The binder, a nanobody, covers a mostly helical face of a carrier domain-containing protein from Lachnospiraceae, along with the loops beside it. Lysine, arginine and tyrosine side chains line one part of this surface, and glutamates are scattered over the rest. All structures and binding outcomes described here are computed rather than measured.

Target sequence: MKIYDFLLEKFIEMGFQEQELLGKEEFYELNLSSLEKVDLILAIQEKYGVTLELAELESMNIDTLEKYISRRE

Starting nanobody, numbered sequentially rather than by an antibody scheme: QVQLVESGGGLVQSGDSLRLSCTASGRISSFLFVGWYRQAPGKRRELVADILFNGTTYYADSVKGRFTISRDNTKDTVYLQMNSLKPEDTAVYYCNAVVRRTAADYWGKGTQVTVSS

Predicted starting complex, target first:
Amino acid sequence: MKIYDFLLEKFIEMGFQEQELLGKEEFYELNLSSLEKVDLILAIQEKYGVTLELAELESMNIDTLEKYISRRE
Amino acid sequence: QVQLVESGGGLVQSGDSLRLSCTASGRISSFLFVGWYRQAPGKRRELVADILFNGTTYYADSVKGRFTISRDNTKDTVYLQMNSLKPEDTAVYYCNAVVRRTAADYWGKGTQVTVSS
């Protein structure tokens, strides 16, 4: 599974539509709960072995997060 | 639109130090992360170290404790201080930067580092 598809699946599980992610808004601009952010960080660590802090995640969007993961896996 | 220029490579002996520089033609602070990759002949390009917009750093296990990445926003430059160099550190070192929001990425042309025994 491509990294983008994995991330998209997680956002869909959280109740987002793909079109909400196609803008360049960073995650701090989306209505994510703290729990959802932590769950995403843990899922990325489990799937890819990549570590991420909350503040770093908030300054990403799906495209930059995909790039970040791909460079570390 | 953005150019990254690496410098500081060269031929050194095992145990020596080198400092690589990566200077951006735009503001280095506008990137999500800036990092160093290396590629030895016949090997895949590998991440060595990077530094995020907030100053957080990452190092590959093979260089931890020997290499230090840092950033000077006033000079739009990212540095890689390489101490205790080993022959296995021999590679072309590339600078890479990823733009916030667009995820556009830029690569330098590389600088050769050769470590003799």
């Amino acid at each position: 599974m491509k990294i983008y598809d994995f991330l998209l699946e997680k956002f869909i599980e959280m109740g987002f539509q793909e079109q909400e992610l196609l803008g360049k808004e960073e995650f701090y601009e989306l209505n994510l709960s703290s729990l959802e952010k932590v769950d995403l960080i843990l899922a990325i660590q489990e799937k890819y072995g990549v570590t991420l802090e909350l503040a770093e995640l908030e300054s990403m969007n799906i495209d930059t997060l995909e790039k970040y993961i791909s460079r570390r896996e | 639109q953005v150019q990254l220029v690496e410098s500081g490579g060269g031929l050194v002996q095992s145990g020596d130090s080198l400092r690589l520089s990566c200077t951006a033609s735009g503001r280095i602070s506008s990137f999500l992360f800036v990092g160093w990759y290396r590629q030895a002949p016949g090997k895949r390009r590998e991440l060595v170290a990077d530094i995020l917009f907030n100053g957080t750093t990452y190092y590959a296990d093979s260089v931890k404790g020997r290499f230090t990445i840092s950033r000077d926003n006033t000079k739009d430059t990212v540095y890689l201080q390489m101490n205790s160099l080993k022959p296995e550190d021999t590679a072309v070192y590339y600078c890479n930067a990823v733009v916030r929001r667009t995820a556009a990425d830029y690569w330098g042309k590389g600088t050769q580092v050769t470590v003799s025994s």

At the outset, the binder's CDR1 loop lies across target M60, T64, K67, Y68 and R71. CDR2 meets target E56, S59, Y68 and R72, while CDR3 stretches from target K67 and R71 to the acidic E26 and E29. Each mutant is built on the current lead, the best design so far.

The first mutant carries D105→E, and predicted binding moves upward. In CDR3, the aspartate forms salt bridges with target K67 and R71, whereas the longer glutamate keeps only the one to K67. Target R71 now pairs with binder D50 and rests against framework L47, which may outweigh the contacts lost by binder F53 and A103. This mutant becomes the current lead.

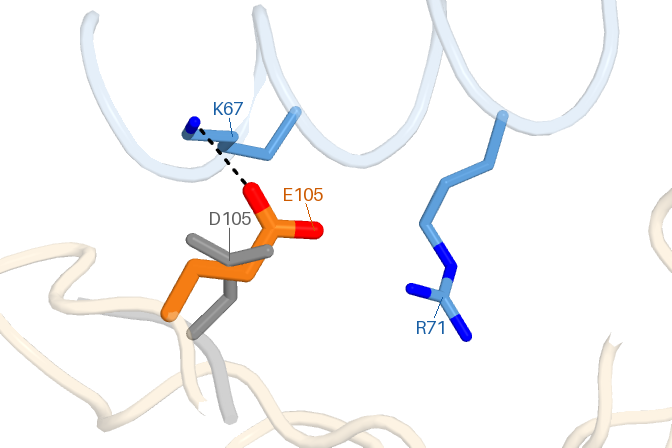
D105→E beside target K67 and R71, with the old side chain in gray, the new one in orange and target residues in blue. Only one of the repeated predictions is pictured each time, with dashes for its possible hydrogen bonds; some don't hold up in repeat predictions, and the text doesn't count them.

Set against the current lead, T102→Y with E105→R is predicted to bind far more weakly. Before the change, these CDR3 residues touch target K24 and pair with target K67, respectively. The mutant cannot be placed reliably, so its contacts are unknown. Repulsion between the new arginine and target K67 is plausible, but the bulky tyrosine may also contribute.

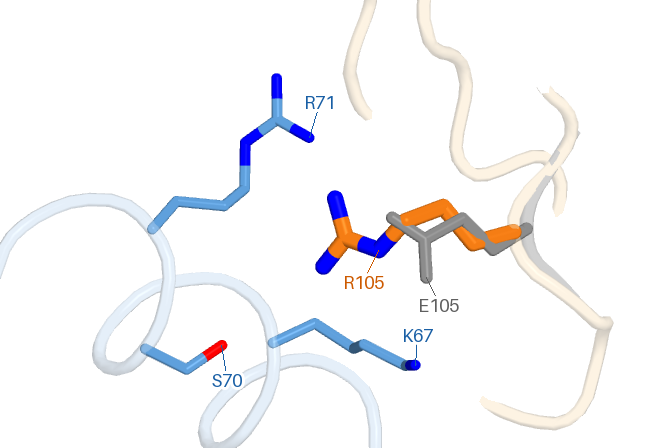
E105→R laid onto the earlier design's pose, near target K67, S70 and R71.

G35→D likely makes the nanobody a looser binder. The CDR1 glycine only grazes target R71, while the aspartate forms a salt bridge with it, as does binder E105. In exchange, R71 loses binder Y37, L47 and D50. A new charge pair can apparently cost more than it brings when it displaces existing partners.

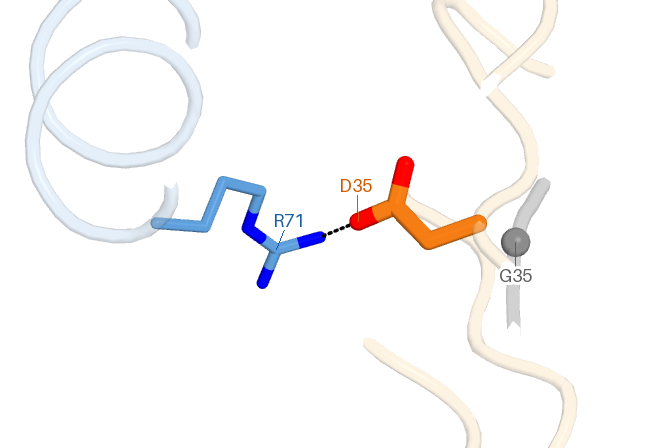
G35→D next to target R71.

For N96→W, the computed effect on binding is unfavorable. The CDR3 asparagine hydrogen-bonds to target R71. Tryptophan lies against that arginine but has no side-chain oxygen to accept the bond, and binder Y37 loses its own contact with R71. The larger surface seems a poor substitute for a well-placed polar group.

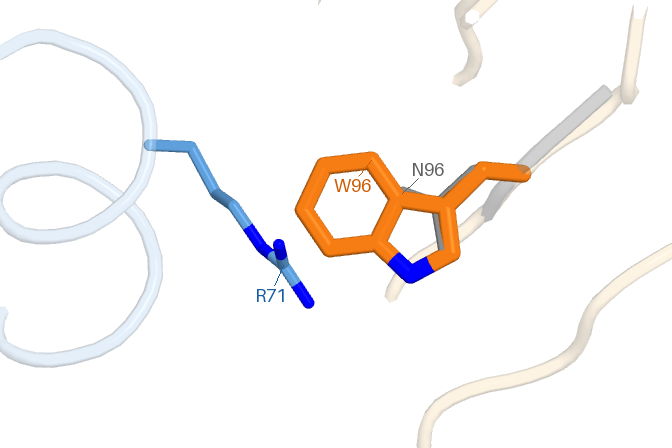
N96→W next to target R71.

The model estimates that D50→E with Y58→V diminishes binding. In CDR2, the glutamate preserves the salt bridges to target R71 and R72, but valine hardly reaches R72, where the tyrosine rested. Binder L47 also parts from target R71, and binder L52 from target Y68. Poorer packing may be responsible, though the two mutations cannot be judged separately.

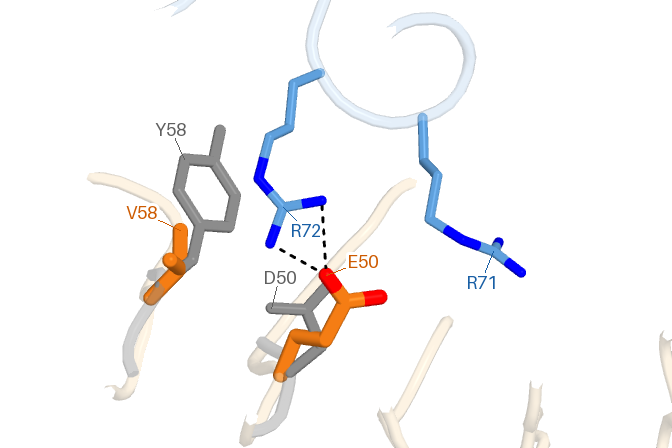
D50→E and Y58→V with target R71 and R72.

Against the current lead, L52→M with Y58→P likely ties on binding. Methionine retains the leucine's contacts with target E56 and Y68 and extends to target M60, while proline gives up most of the contact with target R72. A gain may offset a loss, or both changes may matter little. Neither is carried forward.

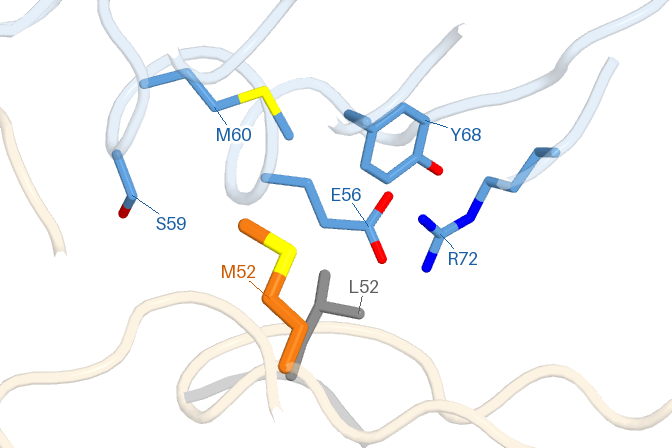
L52→M among target E56, S59, M60, Y68 and R72.

With V34→I and D50→F, predicted binding moves downward. Binder position 34, in CDR1, goes from brushing target R71 to having no stable contact. Phenylalanine settles against target Y68 and R72 but cannot supply the aspartate's salt bridges to R71 and R72. Losing that charge probably outweighs the new hydrogen bonds from binder Y37 and Y58, although this pair does not isolate it.

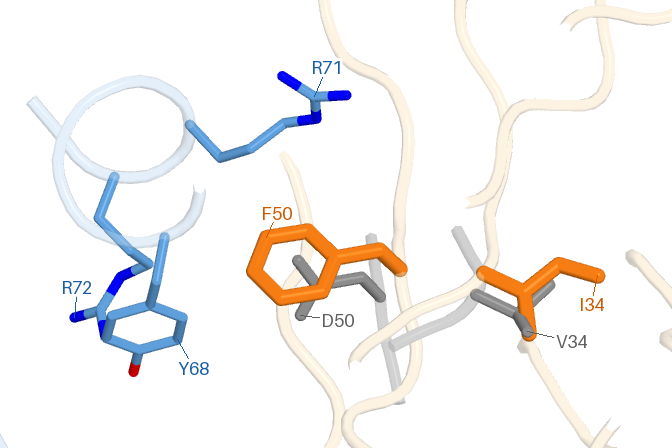
D50→F and V34→I near target Y68, R71 and R72.

The Y58→E mutant and the current lead are expected to bind about equally. Glutamate leans on target R72 as tyrosine does, forming no salt bridge despite the opposite charges. The aromatic ring therefore appears dispensable, and simply placing an acid near an arginine does not guarantee a gain. The lead keeps Y58.

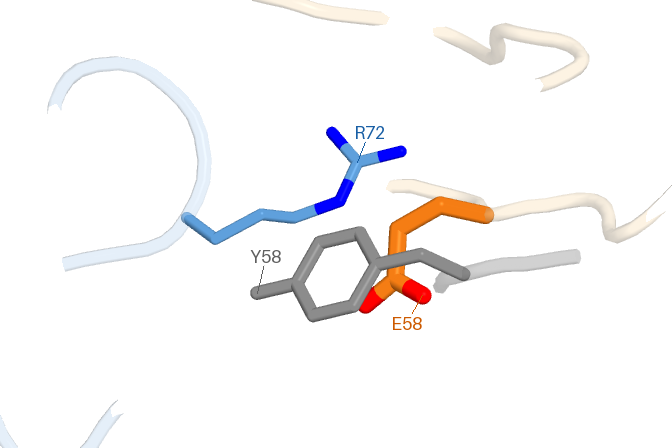
Y58→E beside target R72.

R101→Y likely makes a far looser binder. This CDR3 arginine forms salt bridges with target E26 and E29 and hydrogen bonds with target Y28 and the backbone of K24. Tyrosine merely touches target E25, while the bond from its own backbone to target N61 survives. The acidic patch seems to need arginine's positive charge and its spread of hydrogen-bond donors.

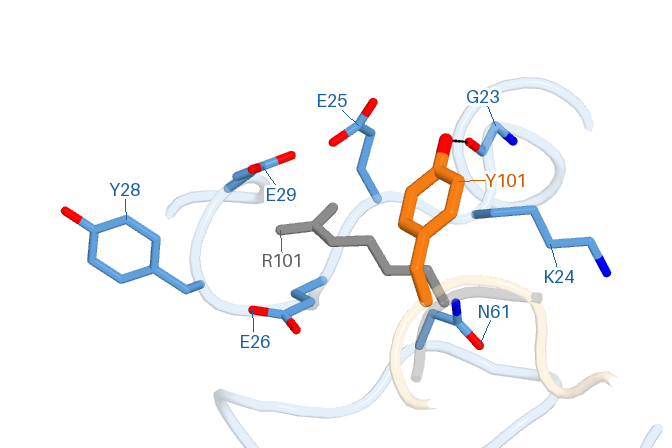
R101→Y among target K24, E25, E26, Y28, E29 and N61.

For Y58→T with V99→L, the prediction is strongly unfavorable. Threonine stays against target R72 and adds a hydrogen bond to it, and binder position 99 only skims target T64 with either side chain. Binder L32 and F33 switch some partners and L47 leaves target R71, but the contacts do not explain so large a drop.

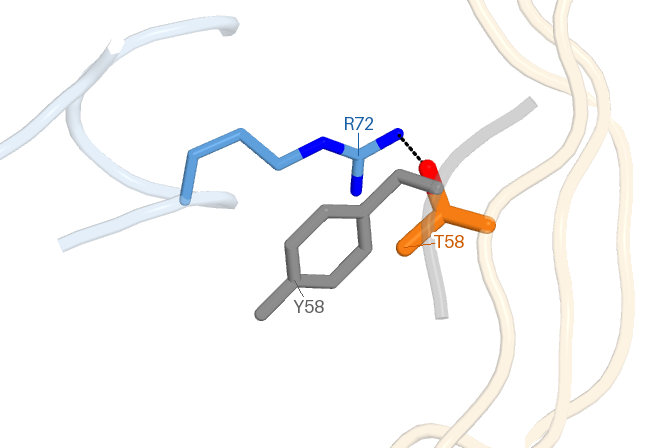
Y58→T beside target R72.

By the model's estimate, L52→G reduces binding. The binder's leucine fills space against target E56 and Y68, whereas glycine makes no lasting contact. The hydrogen bond from binder T56 to target E56 also disappears. Removing the side chain probably leaves a gap and may make CDR2 more flexible.

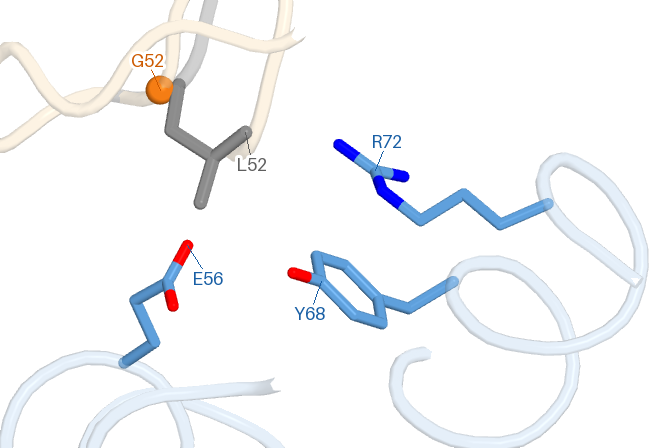
L52→G near target E56, Y68 and R72.

Against the current lead, A103→I likely loses by a wide margin. The small CDR3 alanine fits against target D63 and T64, but isoleucine touches only D63. Nearby, binder R101 loses its hydrogen bonds to target K24 and Y28. This suggests that the branched side chain shifts the loop and disturbs an important neighbor.

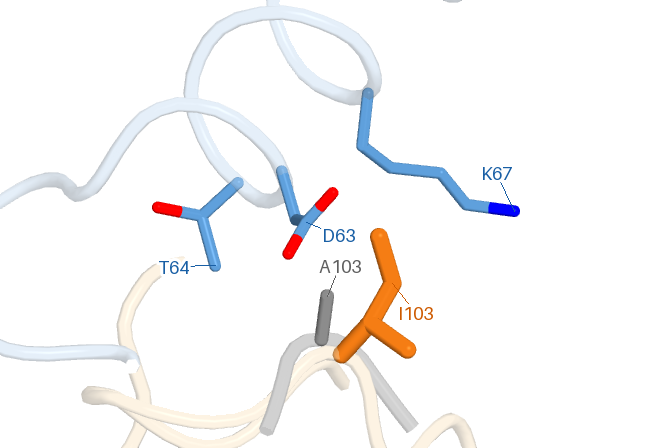
A103→I with target D63, T64 and K67.

Combining N96→W with V98→E sends predicted binding sharply downward. Tryptophan again forfeits the hydrogen bond to target R71, and binder position 98 trades its contact with target K67 for a salt bridge to R71. Since N96→W alone costs less, the glutamate appears to add harm in this setting, perhaps by putting a charge where valine covers the lysine's hydrocarbon stem.

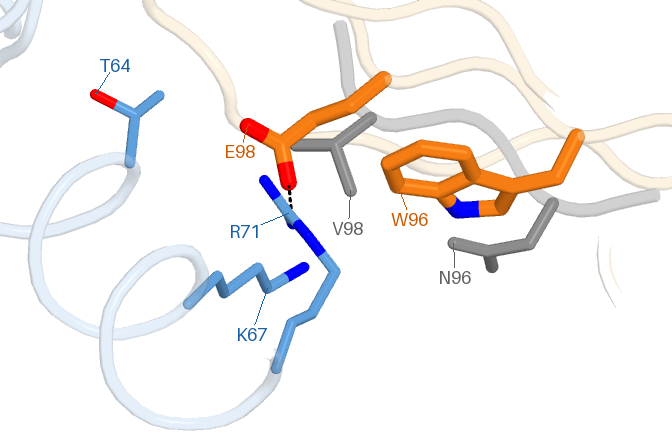
V98→E and N96→W near target T64, K67 and R71.

Compared with the current lead, the D50→R mutant is predicted to bind more weakly. Arginine contacts target Y68 and R72 and hydrogen-bonds to the Y68 backbone. However, the salt bridges to target R71 and R72 are gone, and a positive charge now sits close to R72. Both changes point to a preference for an acid here.

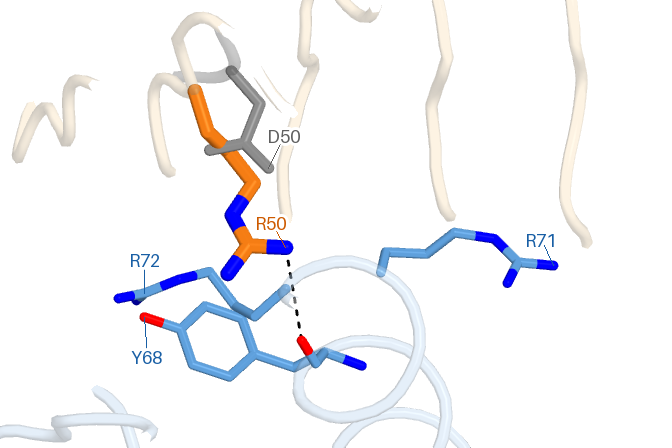
D50→R with target Y68, R71 and R72.

V34→I with T56→R likely makes a tighter binder. In CDR2, threonine's hydrogen bond to target E56 gives way to a salt bridge, and the long arginine also hydrogen-bonds to target Y68. Binder F53 and N54 gain contacts with E56 too. I34 loses valine's faint contact with target R71, so arginine is the more plausible cause, though no mutant tests it alone. Both mutations enter the current lead.

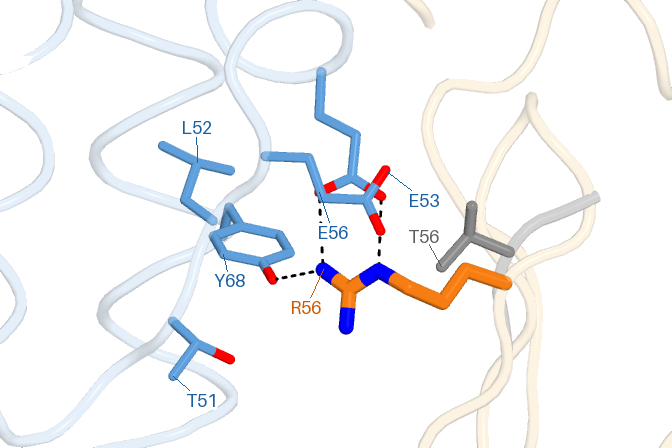
T56→R near target E53, E56 and Y68.

On this new lead, the computed verdict for Y58→R is unfavorable. Like tyrosine, arginine lies along target R72, and it adds a hydrogen bond to the backbone of target R71. Yet it brings like charges together, and R71 loses binder L47 and D50. Repulsion and these lost contacts probably exceed the benefit of the added bond.

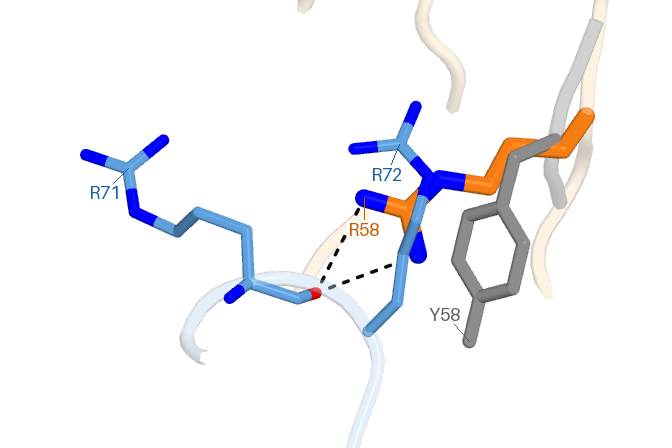
Y58→R beside target R71 and R72.

Against the current lead, E105→K likely loses heavily on binding. Lysine still touches target K67, but the glutamate's salt bridge is gone. This single charge reversal echoes the earlier mutant containing E105→R and supports the inference that this basic stretch of the target favors an acidic partner.

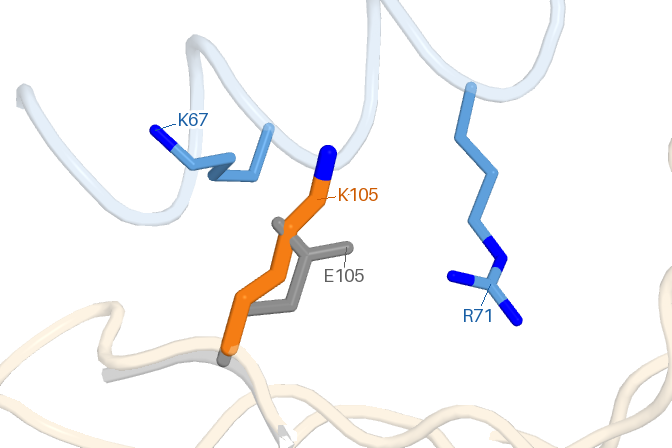
E105→K beside target K67 and R71.

The best design overall carries V34→I, T56→R and D105→E. It is predicted to bind better than the starting nanobody, and its interface is modelled with confidence.

Final sequence: QVQLVESGGGLVQSGDSLRLSCTASGRISSFLFIGWYRQAPGKRRELVADILFNGRTYYADSVKGRFTISRDNTKDTVYLQMNSLKPEDTAVYYCNAVVRRTAAEYWGKGTQVTVSS

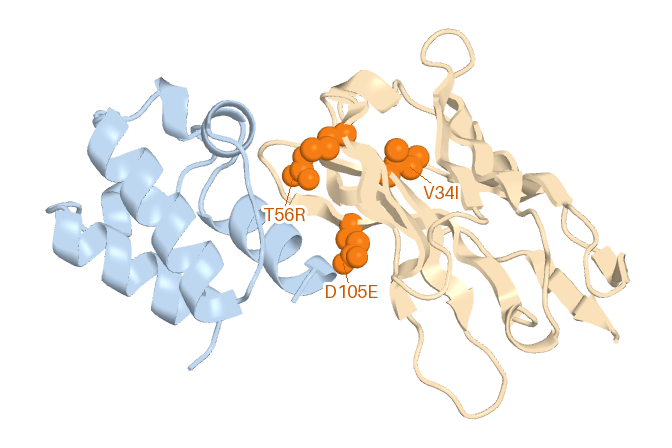
The final complex, with the target in pale blue, the binder in pale orange and the side chains that differ from the start as orange spheres.

For this target, the predictions favor a binder that matches charge patch by patch. Acids at binder positions 50 and 105 face target K67, R71 and R72, with glutamate preferred at 105. Arginine at binder position 101 suits target E26 and E29, and arginine at 56, tested only alongside I34, appears to suit target E56. Between these charges, the modelled binder does best with a small residue at 103, glycine at 35, a hydrogen-bonding asparagine at 96 and nonpolar side chains at 52 and probably 98. Binder L32, F33 and F53 add packing, though no mutant tests them, and position 58 tolerates some substitutions.

The predictions disfavor positive charge at binder positions 50, 58 and 105, extra bulk at 96 and 103, and removal of the L52 side chain or the R101 charge. They also argue against adding acids around target R71 at the expense of contacts already in place.